Side-chain swaps in a minibinder against YjbL

The target was the UPF0738 protein YjbL from Bacillus subtilis.

Target sequence: MQNRIEILNATLSDDQLRLACQTEGNEAERKPSGQMLVDSDHFAFVYILELADSFEYVIIKEHVWPELKQAHAQKIPVVLEAGDQTIELAGLHEELEYLLENIKDNANYGEEMEEKVKRVFL

Starting binder sequence: NKKEERKKRKIKLLVKMIESFIKKAPKMTEEEKKDAKSIIIKFAATILDPIVLSIVIAILSLY

Backbone model:
């Protein structure tokens, strides 16, 4: 129950990659942090949203990665649709590039995560 | 340079995440603490080498 936002599907257009989630959204103002992490246990990239006193985590699992790869290649903005809010995940492509570069040489991520990432992104 | 600026931003956020966790930990269940620690550790792993990361893990285990 740690404010995880699971992505149901991704819709790629010329202008945006739109990420749909189950969350109805709440009244809290969400700020894109521009920061990501790798969850090698669940094979996900995670984008961090900042709230006033807490954090939310946008969980981007393998089923989204083909669309994410396409958006990343063209640096198409990625947006989260949460209820009535639309939030651009600012800095996502810079962070994804950094994480992809790190995964090639970084033992912290484990062999299975590295293989899965290479299969799709490299 | 750009690499140092990225690390500074990541360290700033990491510190905020740890501070928020420590403040809230007395009111959290063990499962909630485990989940929060896991996320912090995974974020720290994008920045820190394994030795420094193990120190962060040890500190978090106190809560």
């Amino acid at each position: 129950m740690q404010n995880r936002i699971e992505i149901l599907n991704a819709t790629l257009s010329d202008d945006q990659l739109r990420l749909a989630c189950q969350t109805e959204g709440n009244e809290a103002e969400r700020k894109p942090s521009g920061q990501m992490l790798v969850d090698s246990d669940h094979f996900a990239f995670v984008y961090i949203l900042e709230l006033a006193d807490s954090f939310e985590y946008v969980i981007i699992k393998e089923h989204v990665w083909p669309e994410l790869k396409q958006a990343h290649a063209q640096k198409i903005p990625v947006v989260l649709e949460a209820g009535d809010q639309t939030i651009e995940l600012a800095g996502l492509h810079e962070e994804l590039e950094y994480l992809l570069e790190n995964i090639k040489d970084n033992a912290n991520y484990g062999e299975e995560m590295e293989e899965k990432v290479k299969r799709v992104f490299l | 340079n750009k690499k140092e600026e990225r690390k500074k931003r990541k360290i700033k956020l990491l510190v905020k995440m740890i501070e928020s966790f420590i403040k809230k930990a007395p009111k959290m269940t063990e499962e909630e603490k485990k989940d929060a620690k896991s996320i912090i550790i995974k974020f720290a792993a994008t920045i820190l080498d394994p030795i420094v990361l193990s120190i962060v893990i040890a500190i978090l285990s106190l809560y």

Every structure and outcome below was predicted by computer, and nothing was measured in a binding experiment.

1. The first variant combined p.Asp35Gln and p.Thr46Tyr in the binder's second helix, and it came out behind the starting design in the prediction. Thr46 had rested on target Leu37 and Leu99, with a backbone hydrogen bond to Tyr98. Tyrosine kept the leucine contacts and reached target Tyr109, but bonded to the backbone of Val38 instead, while binder Arg6 and Lys10 lost their packing on target Tyr98. Gln35 settled against target Gln2. The bulky ring may have disturbed its surroundings, though neither swap was tested alone.

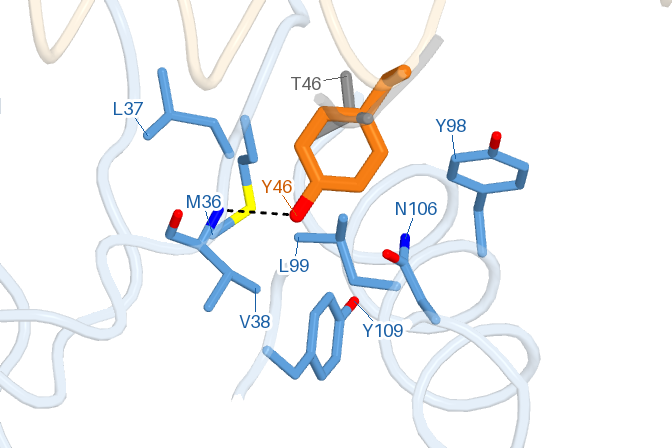
The p.Thr46Tyr swap, with the old side chain in gray, the new one in orange and target residues, including Leu37, Tyr98 and Leu99, in blue. Only one of the repeated predictions is pictured each time, with dashes for its possible hydrogen bonds; only those that persist from model to model count as bonds in the text.

2. With p.Thr46Gly alone, predicted affinity stayed about level with the start. Glycine gave up the packing on target Leu37 and Leu99 and only grazed Tyr98, Asn106 and Tyr109, while binder Lys16 gained contact with target Phe55. The threonine side chain therefore seemed dispensable.

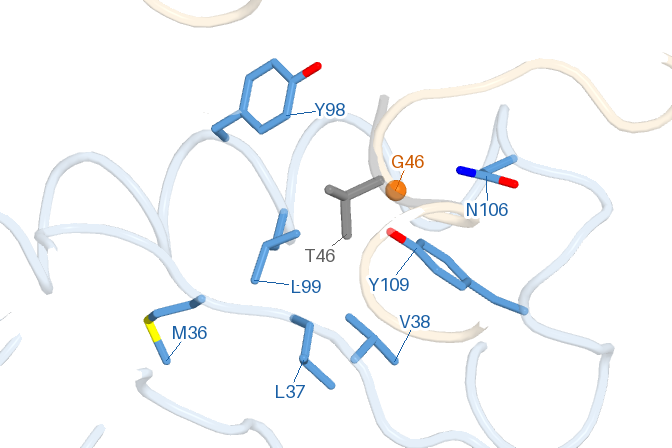
The p.Thr46Gly swap beside target Leu37, Tyr98, Leu99 and Tyr109.

3. Pairing p.Lys42Arg with p.Thr46Met also made little difference to the calculation. Arg42 preserved the lysine's salt bridges to target Asp39 and Asp41, and Met46 lay against target Leu37, Tyr98 and Leu99. Positive charge still faced acids and a nonpolar group still faced leucines, which may explain the tie. The starting design was retained.

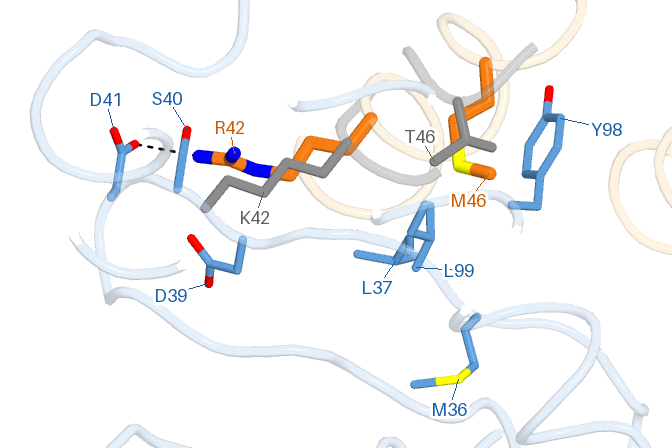
The p.Thr46Met and p.Lys42Arg swaps with target Leu37, Asp39, Asp41 and Leu99.

4. The second-helix swaps p.Asp35Val and p.Ala45Asp increased predicted affinity over the start. Asp35 had scarcely reached the target's N-terminus, whereas Val35 nestled against target Asn3, Arg4 and Tyr57, whose ring suits a nonpolar neighbour. Asp45 hydrogen-bonded to target Asn108, replacing alanine's packing and backbone bond there. Binder Ser20 also gained contacts with target Asp53 and Phe55, although binder Lys10 lost partners. The credit could not be divided, and both swaps were carried forward.

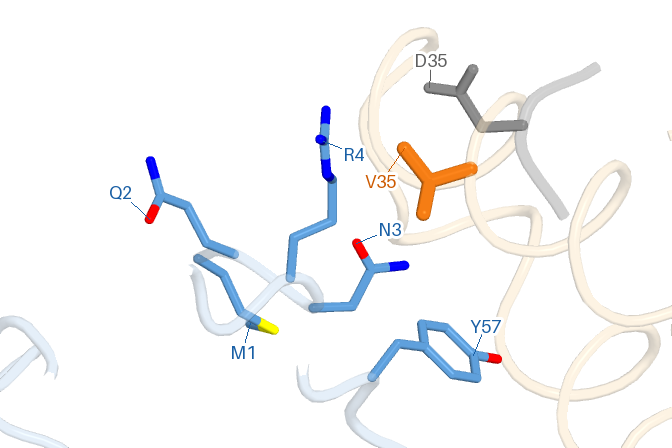
The p.Asp35Val swap near target Asn3, Arg4 and Tyr57.

5. A variant carrying p.Lys16Ile and p.Lys42Met fell far behind the best design so far in the prediction. Lys16, in the first helix, had formed a salt bridge with target Glu50, but isoleucine merely brushed target Phe55. Met42 touched target Leu37 and Asp39 without replacing the salt bridges to Asp39 and Asp41, and the binder shifted. Removing positive charge opposite both acidic patches was the likely cause.

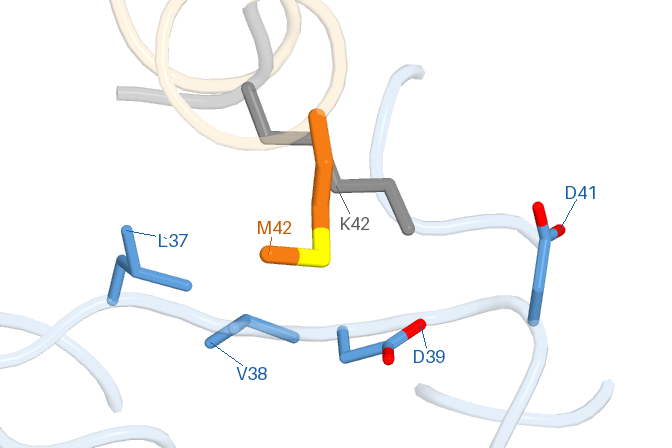
The p.Lys42Met swap facing target Leu37, Asp39 and Asp41.

6. The calculation favored p.Lys7Met, in the first helix, over the best design so far. Neither lysine nor methionine held a steady contact with the target in this comparison, so direct contacts did not explain the gain. Elsewhere, binder Lys42 acquired packing and a backbone hydrogen bond with target Asn108. Met7 was kept.

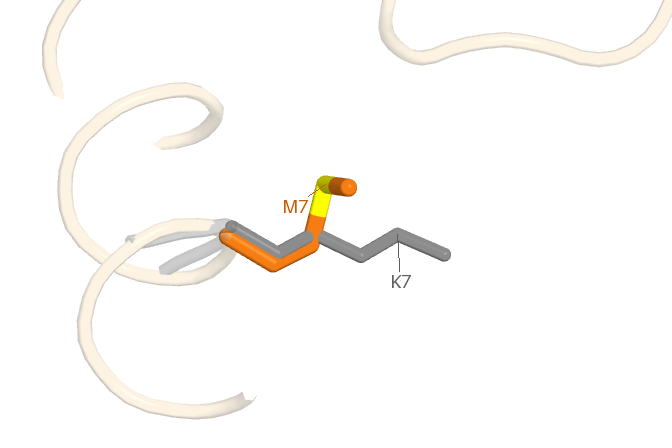
The p.Lys7Met swap, with no target residue near enough to be drawn.

7. When p.Arg6Phe and p.Leu13His were made together in the first helix, the modelled interface deteriorated. Phe6 lay against target Glu94, Glu95 and Tyr98 but could not reproduce arginine's salt bridge to Glu95. His13 kept leucine's contacts with target Gln35, Ile48 and Phe55 while losing Ser33 and Glu50, and the binder moved. Either the missing charge or a more polar group on a largely nonpolar patch could have been responsible.

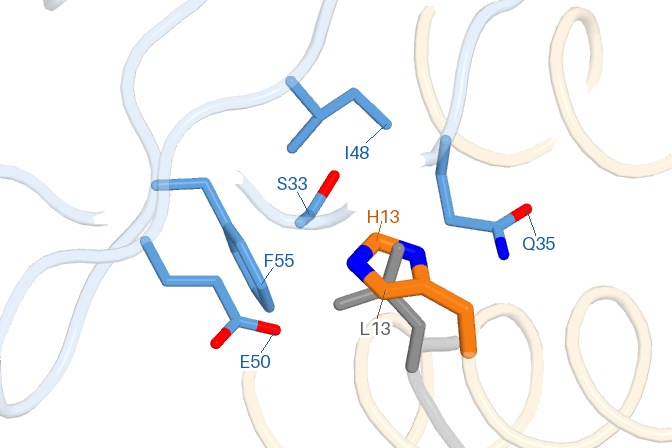
The p.Leu13His swap among target Gln35, Ile48, Glu50 and Phe55.

8. Predicted affinity decreased with p.Glu32Gln, in the second helix. Glu32 had contacted target Met1 and Asn3, with a backbone hydrogen bond to Asn3. Glutamine held only Met1, bonding to its backbone, and binder Val35 also lost touch with target Asn3. This suggested that even a similarly sized replacement could loosen the fit around that asparagine.

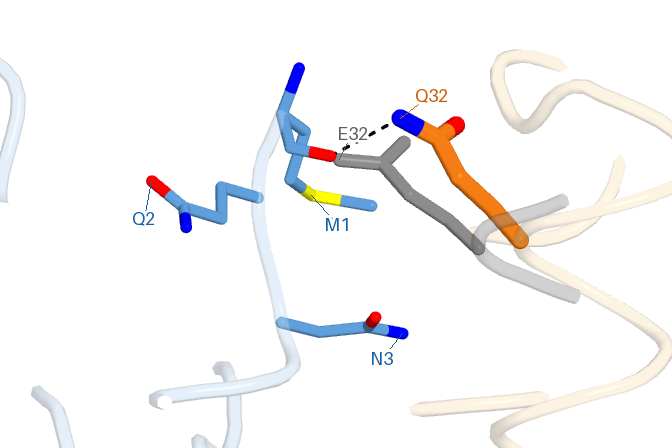
The p.Glu32Gln swap next to target Met1, Gln2 and Asn3.

9. The single swap p.Arg6Val was strongly disfavored by the calculation. Arginine had made a salt bridge with target Glu95 and leaned on Tyr98, whereas valine found no lasting partner. Binder Leu13 also lost contact with target Ser33 and Ile48. A short, nonpolar side chain apparently lacked both the reach and the chemistry for this site.

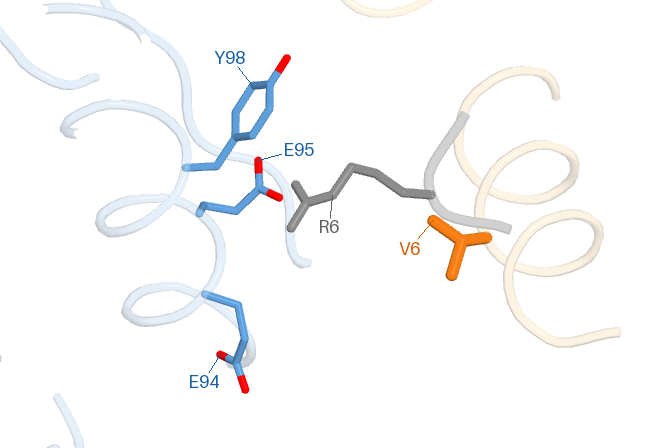
The p.Arg6Val swap opposite target Glu94, Glu95 and Tyr98.

10. Together, p.Val35Glu and p.Ser38Arg left predicted affinity about unchanged. Glu35 traded valine's packing for a salt bridge with target Arg4. Ser38 had made no steady contact, while Arg38 formed salt bridges with target Asp39 and Asp41 and a hydrogen bond with target His42, but also approached the positive Arg4. Repulsion and lost packing may have offset the new bonds, and neither swap was kept.

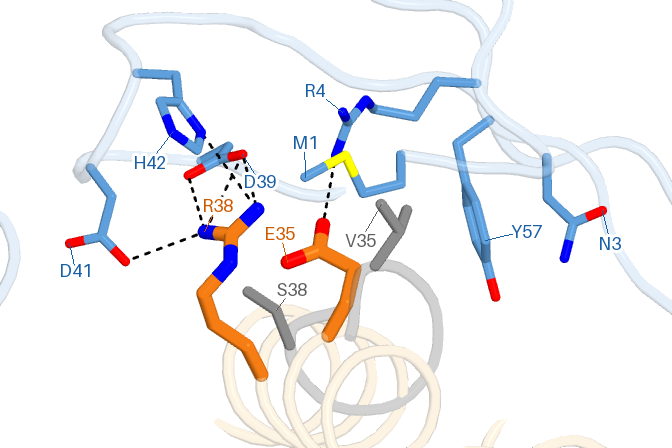
The p.Val35Glu and p.Ser38Arg swaps with target Arg4, Asp39, Asp41 and His42.

11. The modelled interface deteriorated sharply with p.Lys24His and p.Ala36Gly. His24, in the first helix, touched target Met1 and Asp53 but lacked lysine's salt bridge to Asp53 and its packing on Ser54. Gly36 lost alanine's faint contact with target Asn3 and Tyr57. Since glycine also tends to destabilize helices, either swap could have contributed.

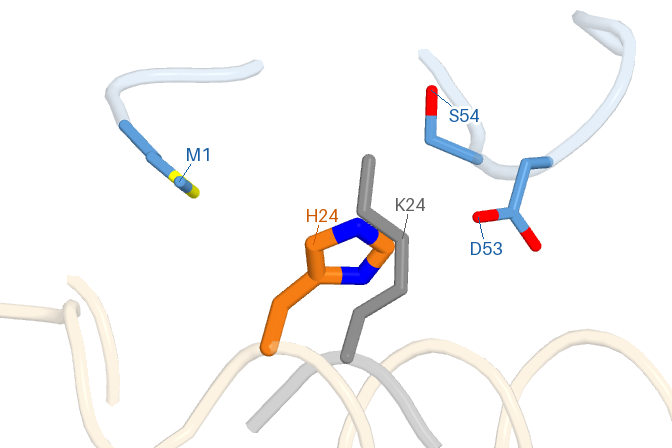
The p.Lys24His swap near target Met1, Asp53 and Ser54.

12. Combining p.Glu32Trp with p.Phe43Ser brought a large decrease in predicted affinity. Trp32 spread across target Met1 through Arg4 and Tyr57, bonding to the backbone of Gln2 in place of the earlier bond with Asn3. Phe43, in the second helix, had covered target Gln35, Leu37 and Ile48, of which serine reached only Leu37, and the binder changed position. The wider tryptophan contact apparently could not make up for these losses.

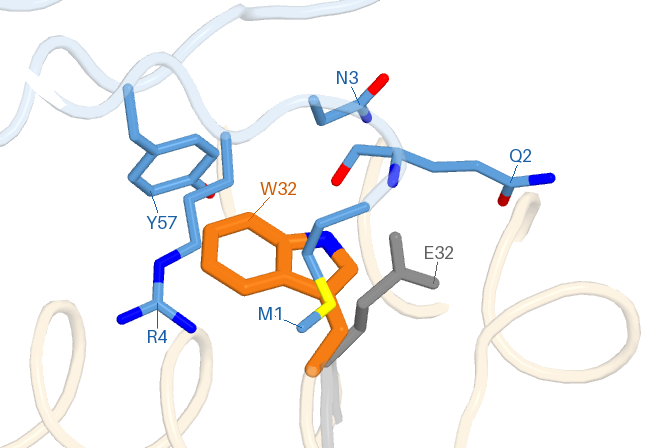
The p.Glu32Trp swap by target Met1 through Arg4 and Tyr57, with the old binder laid onto the new pose.

13. The variant with p.Arg6His and p.Glu32Tyr drew level with the best design so far in the prediction. His6 replaced the salt bridge to target Glu95 with a hydrogen bond and no longer rested on Tyr98. Tyr32 covered target Met1, Gln2 and Asn3 and preserved the backbone bond to Asn3 that glutamine and tryptophan had lost. Retaining these polar links may have been enough to break even. Neither swap was carried forward.

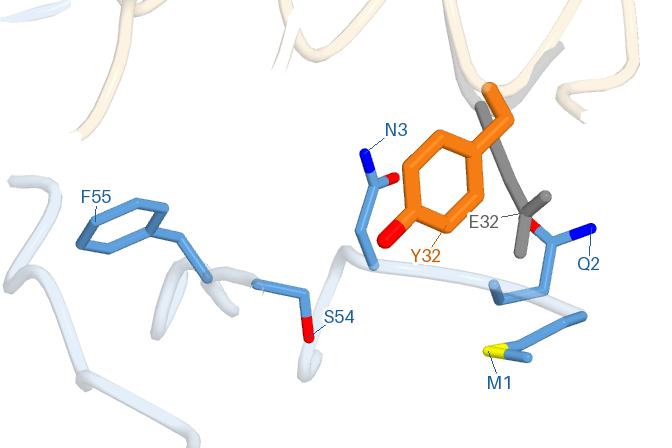
The p.Glu32Tyr swap alongside target Met1, Gln2 and Asn3.

14. With p.Asp45Lys in the second helix and p.Leu48Glu in the following loop, the modelled interface improved. Asp45 had by then only skimmed target Ala107 and Asn108, whereas Lys45 lay against Asn108 and made a backbone hydrogen bond to it. Leu48 had lacked a steady partner, but Glu48 met target Asn102 and hydrogen-bonded to Asn106, Asn108 and Tyr109, whose amide and hydroxyl groups suit a carboxylate. The binder shifted, and its Lys10 regained target Gln35, Glu95 and Tyr98. Both swaps were kept, their separate shares unknown.

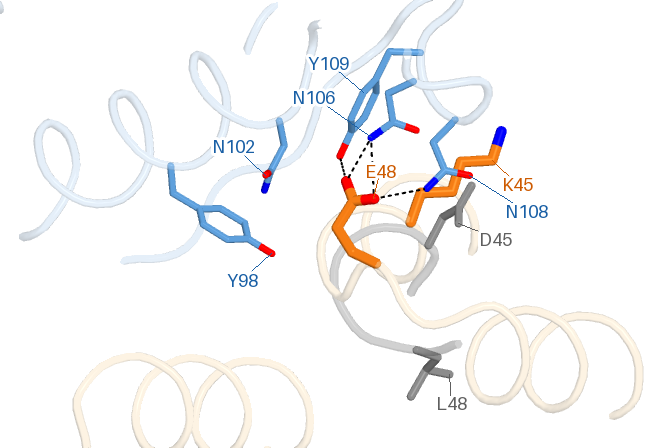
The p.Leu48Glu and p.Asp45Lys swaps by target Asn102, Asn106, Asn108 and Tyr109, with the old binder laid onto the new pose.

15. On its own, p.Phe43Asp came out behind the best design so far in the prediction. The ring had spanned target Gln35, Met36, Leu37 and Ile48, while aspartate touched only Leu37, and binder Met17 lost contact with target Ile48. In keeping with the serine variant, a small polar group seemed a poor match for this mostly hydrophobic surface.

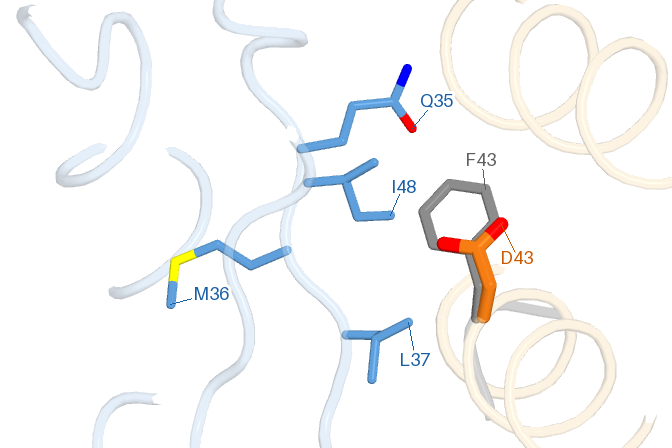
The p.Phe43Asp swap against target Gln35, Met36, Leu37 and Ile48.

16. The calculation showed no clear preference for or against p.Ile39Tyr with p.Lys45His. Tyr39 kept isoleucine's contact with target Tyr57, adding Leu37 and a hydrogen bond to Arg4. His45, however, let go of target Asn108, and binder Glu48 lost its hydrogen bonds to the target. Gains along the second helix may have cancelled losses at the loop, and the pair was not kept.

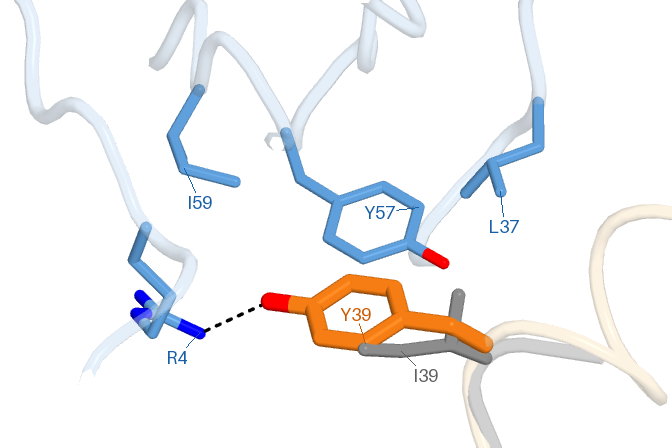
The p.Ile39Tyr swap among target Arg4, Leu37 and Tyr57.

17. After p.Lys42Val and p.Glu48Tyr, predicted affinity decreased steeply. Val42 touched target Leu37 but forfeited the salt bridges to Asp39 and Asp41. Tyr48 lay against target Tyr98, Asn102 and Tyr109, keeping the hydrogen bond to Tyr109 but not those to Asn106 and Asn108. As in variant 5, added nonpolar contact seemed a poor substitute for well-matched charged groups.

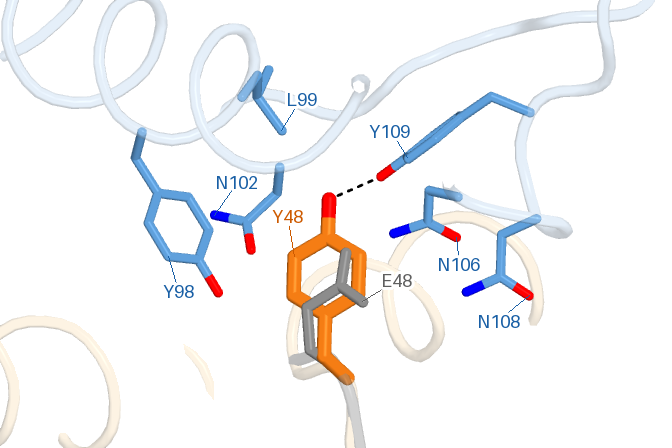
The p.Glu48Tyr swap with target Tyr98, Asn102, Asn106, Asn108 and Tyr109.

18. The p.Arg6Trp variant was disfavored by the calculation. Tryptophan rested on target Glu95 and Tyr98 and hydrogen-bonded to Glu95, but the salt bridge was gone. Binder Lys45 and Glu48 also lost their bonds to target Asn108. A neutral donor apparently could not fully replace arginine, and histidine had broken even only in the company of another swap.

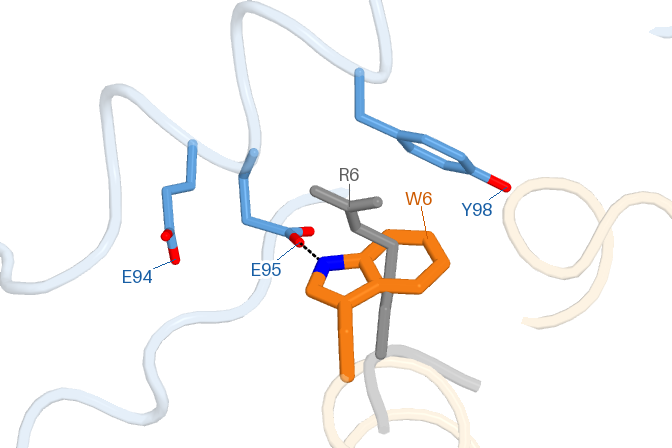
The p.Arg6Trp swap beside target Glu94, Glu95 and Tyr98.

19. The first-helix swap p.Lys10Arg came out slightly behind in the prediction. Arginine kept lysine's salt bridge to target Glu95 and its packing on Tyr98, and made backbone hydrogen bonds with Gln35 and Met36. Binder Arg6, however, lost its own bridge to target Glu95, and binder Met17 slipped off target Ile48. The larger charged group may have competed with Arg6, though the difference was small.

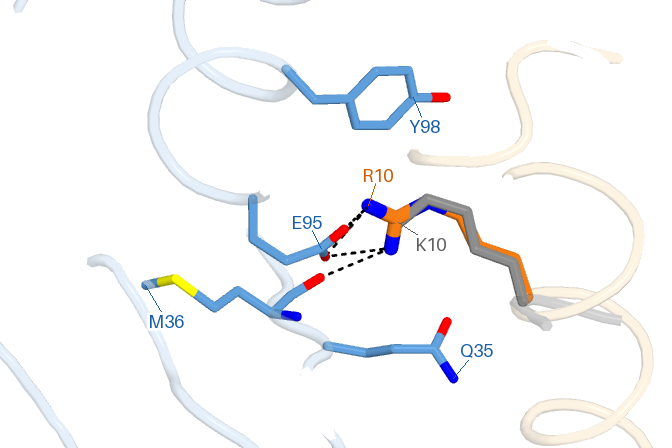
The p.Lys10Arg swap near target Gln35, Met36, Glu95 and Tyr98.

The best design overall was variant 14, which differed from the start by p.Lys7Met, p.Asp35Val, p.Ala45Lys and p.Leu48Glu. It came out far ahead of the starting design in the prediction, and its interface was modelled with confidence.

Final binder sequence: NKKEERMKRKIKLLVKMIESFIKKAPKMTEEEKKVAKSIIIKFAKTIEDPIVLSIVIAILSLY

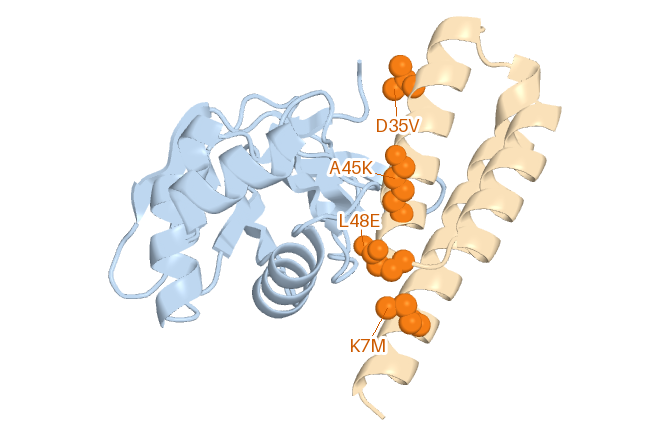
The whole final complex, with the target in pale blue, the binder in pale orange and the side chains that differ from the start as orange spheres.

Against YjbL, the predictions favored a hydrophobic centre bordered by positive charges. In the centre, binder Leu13 and Met17 covered target Ile48 and Phe55, binder Ile39 met target Tyr57, and the large ring of binder Phe43 lay across target Leu37 and Ile48. Around it, binder Arg6 and Lys10 paired with target Glu95, binder Lys16 with target Glu50, binder Lys24 with the backbone of target Asp53, and binder Lys42 with target Asp39 and Asp41.

At the edges, the predictions favored the hydrogen-bond acceptor Glu48 together with Lys45, both facing the target loop around Asn108. They also favored binder Met7, which ended up against target Tyr98, and, as part of a pair, binder Val35 near the target's N-terminus. Binder position 46 was more permissive, tolerating glycine or, alongside Arg42, methionine.

On this evidence, the binder changes to avoid were small polar residues at position 43, a short nonpolar residue or tryptophan at position 6, and glutamine at position 32. Every variant that removed the positive charge at position 16, 24 or 42 also fell far behind in the prediction, although each carried two swaps.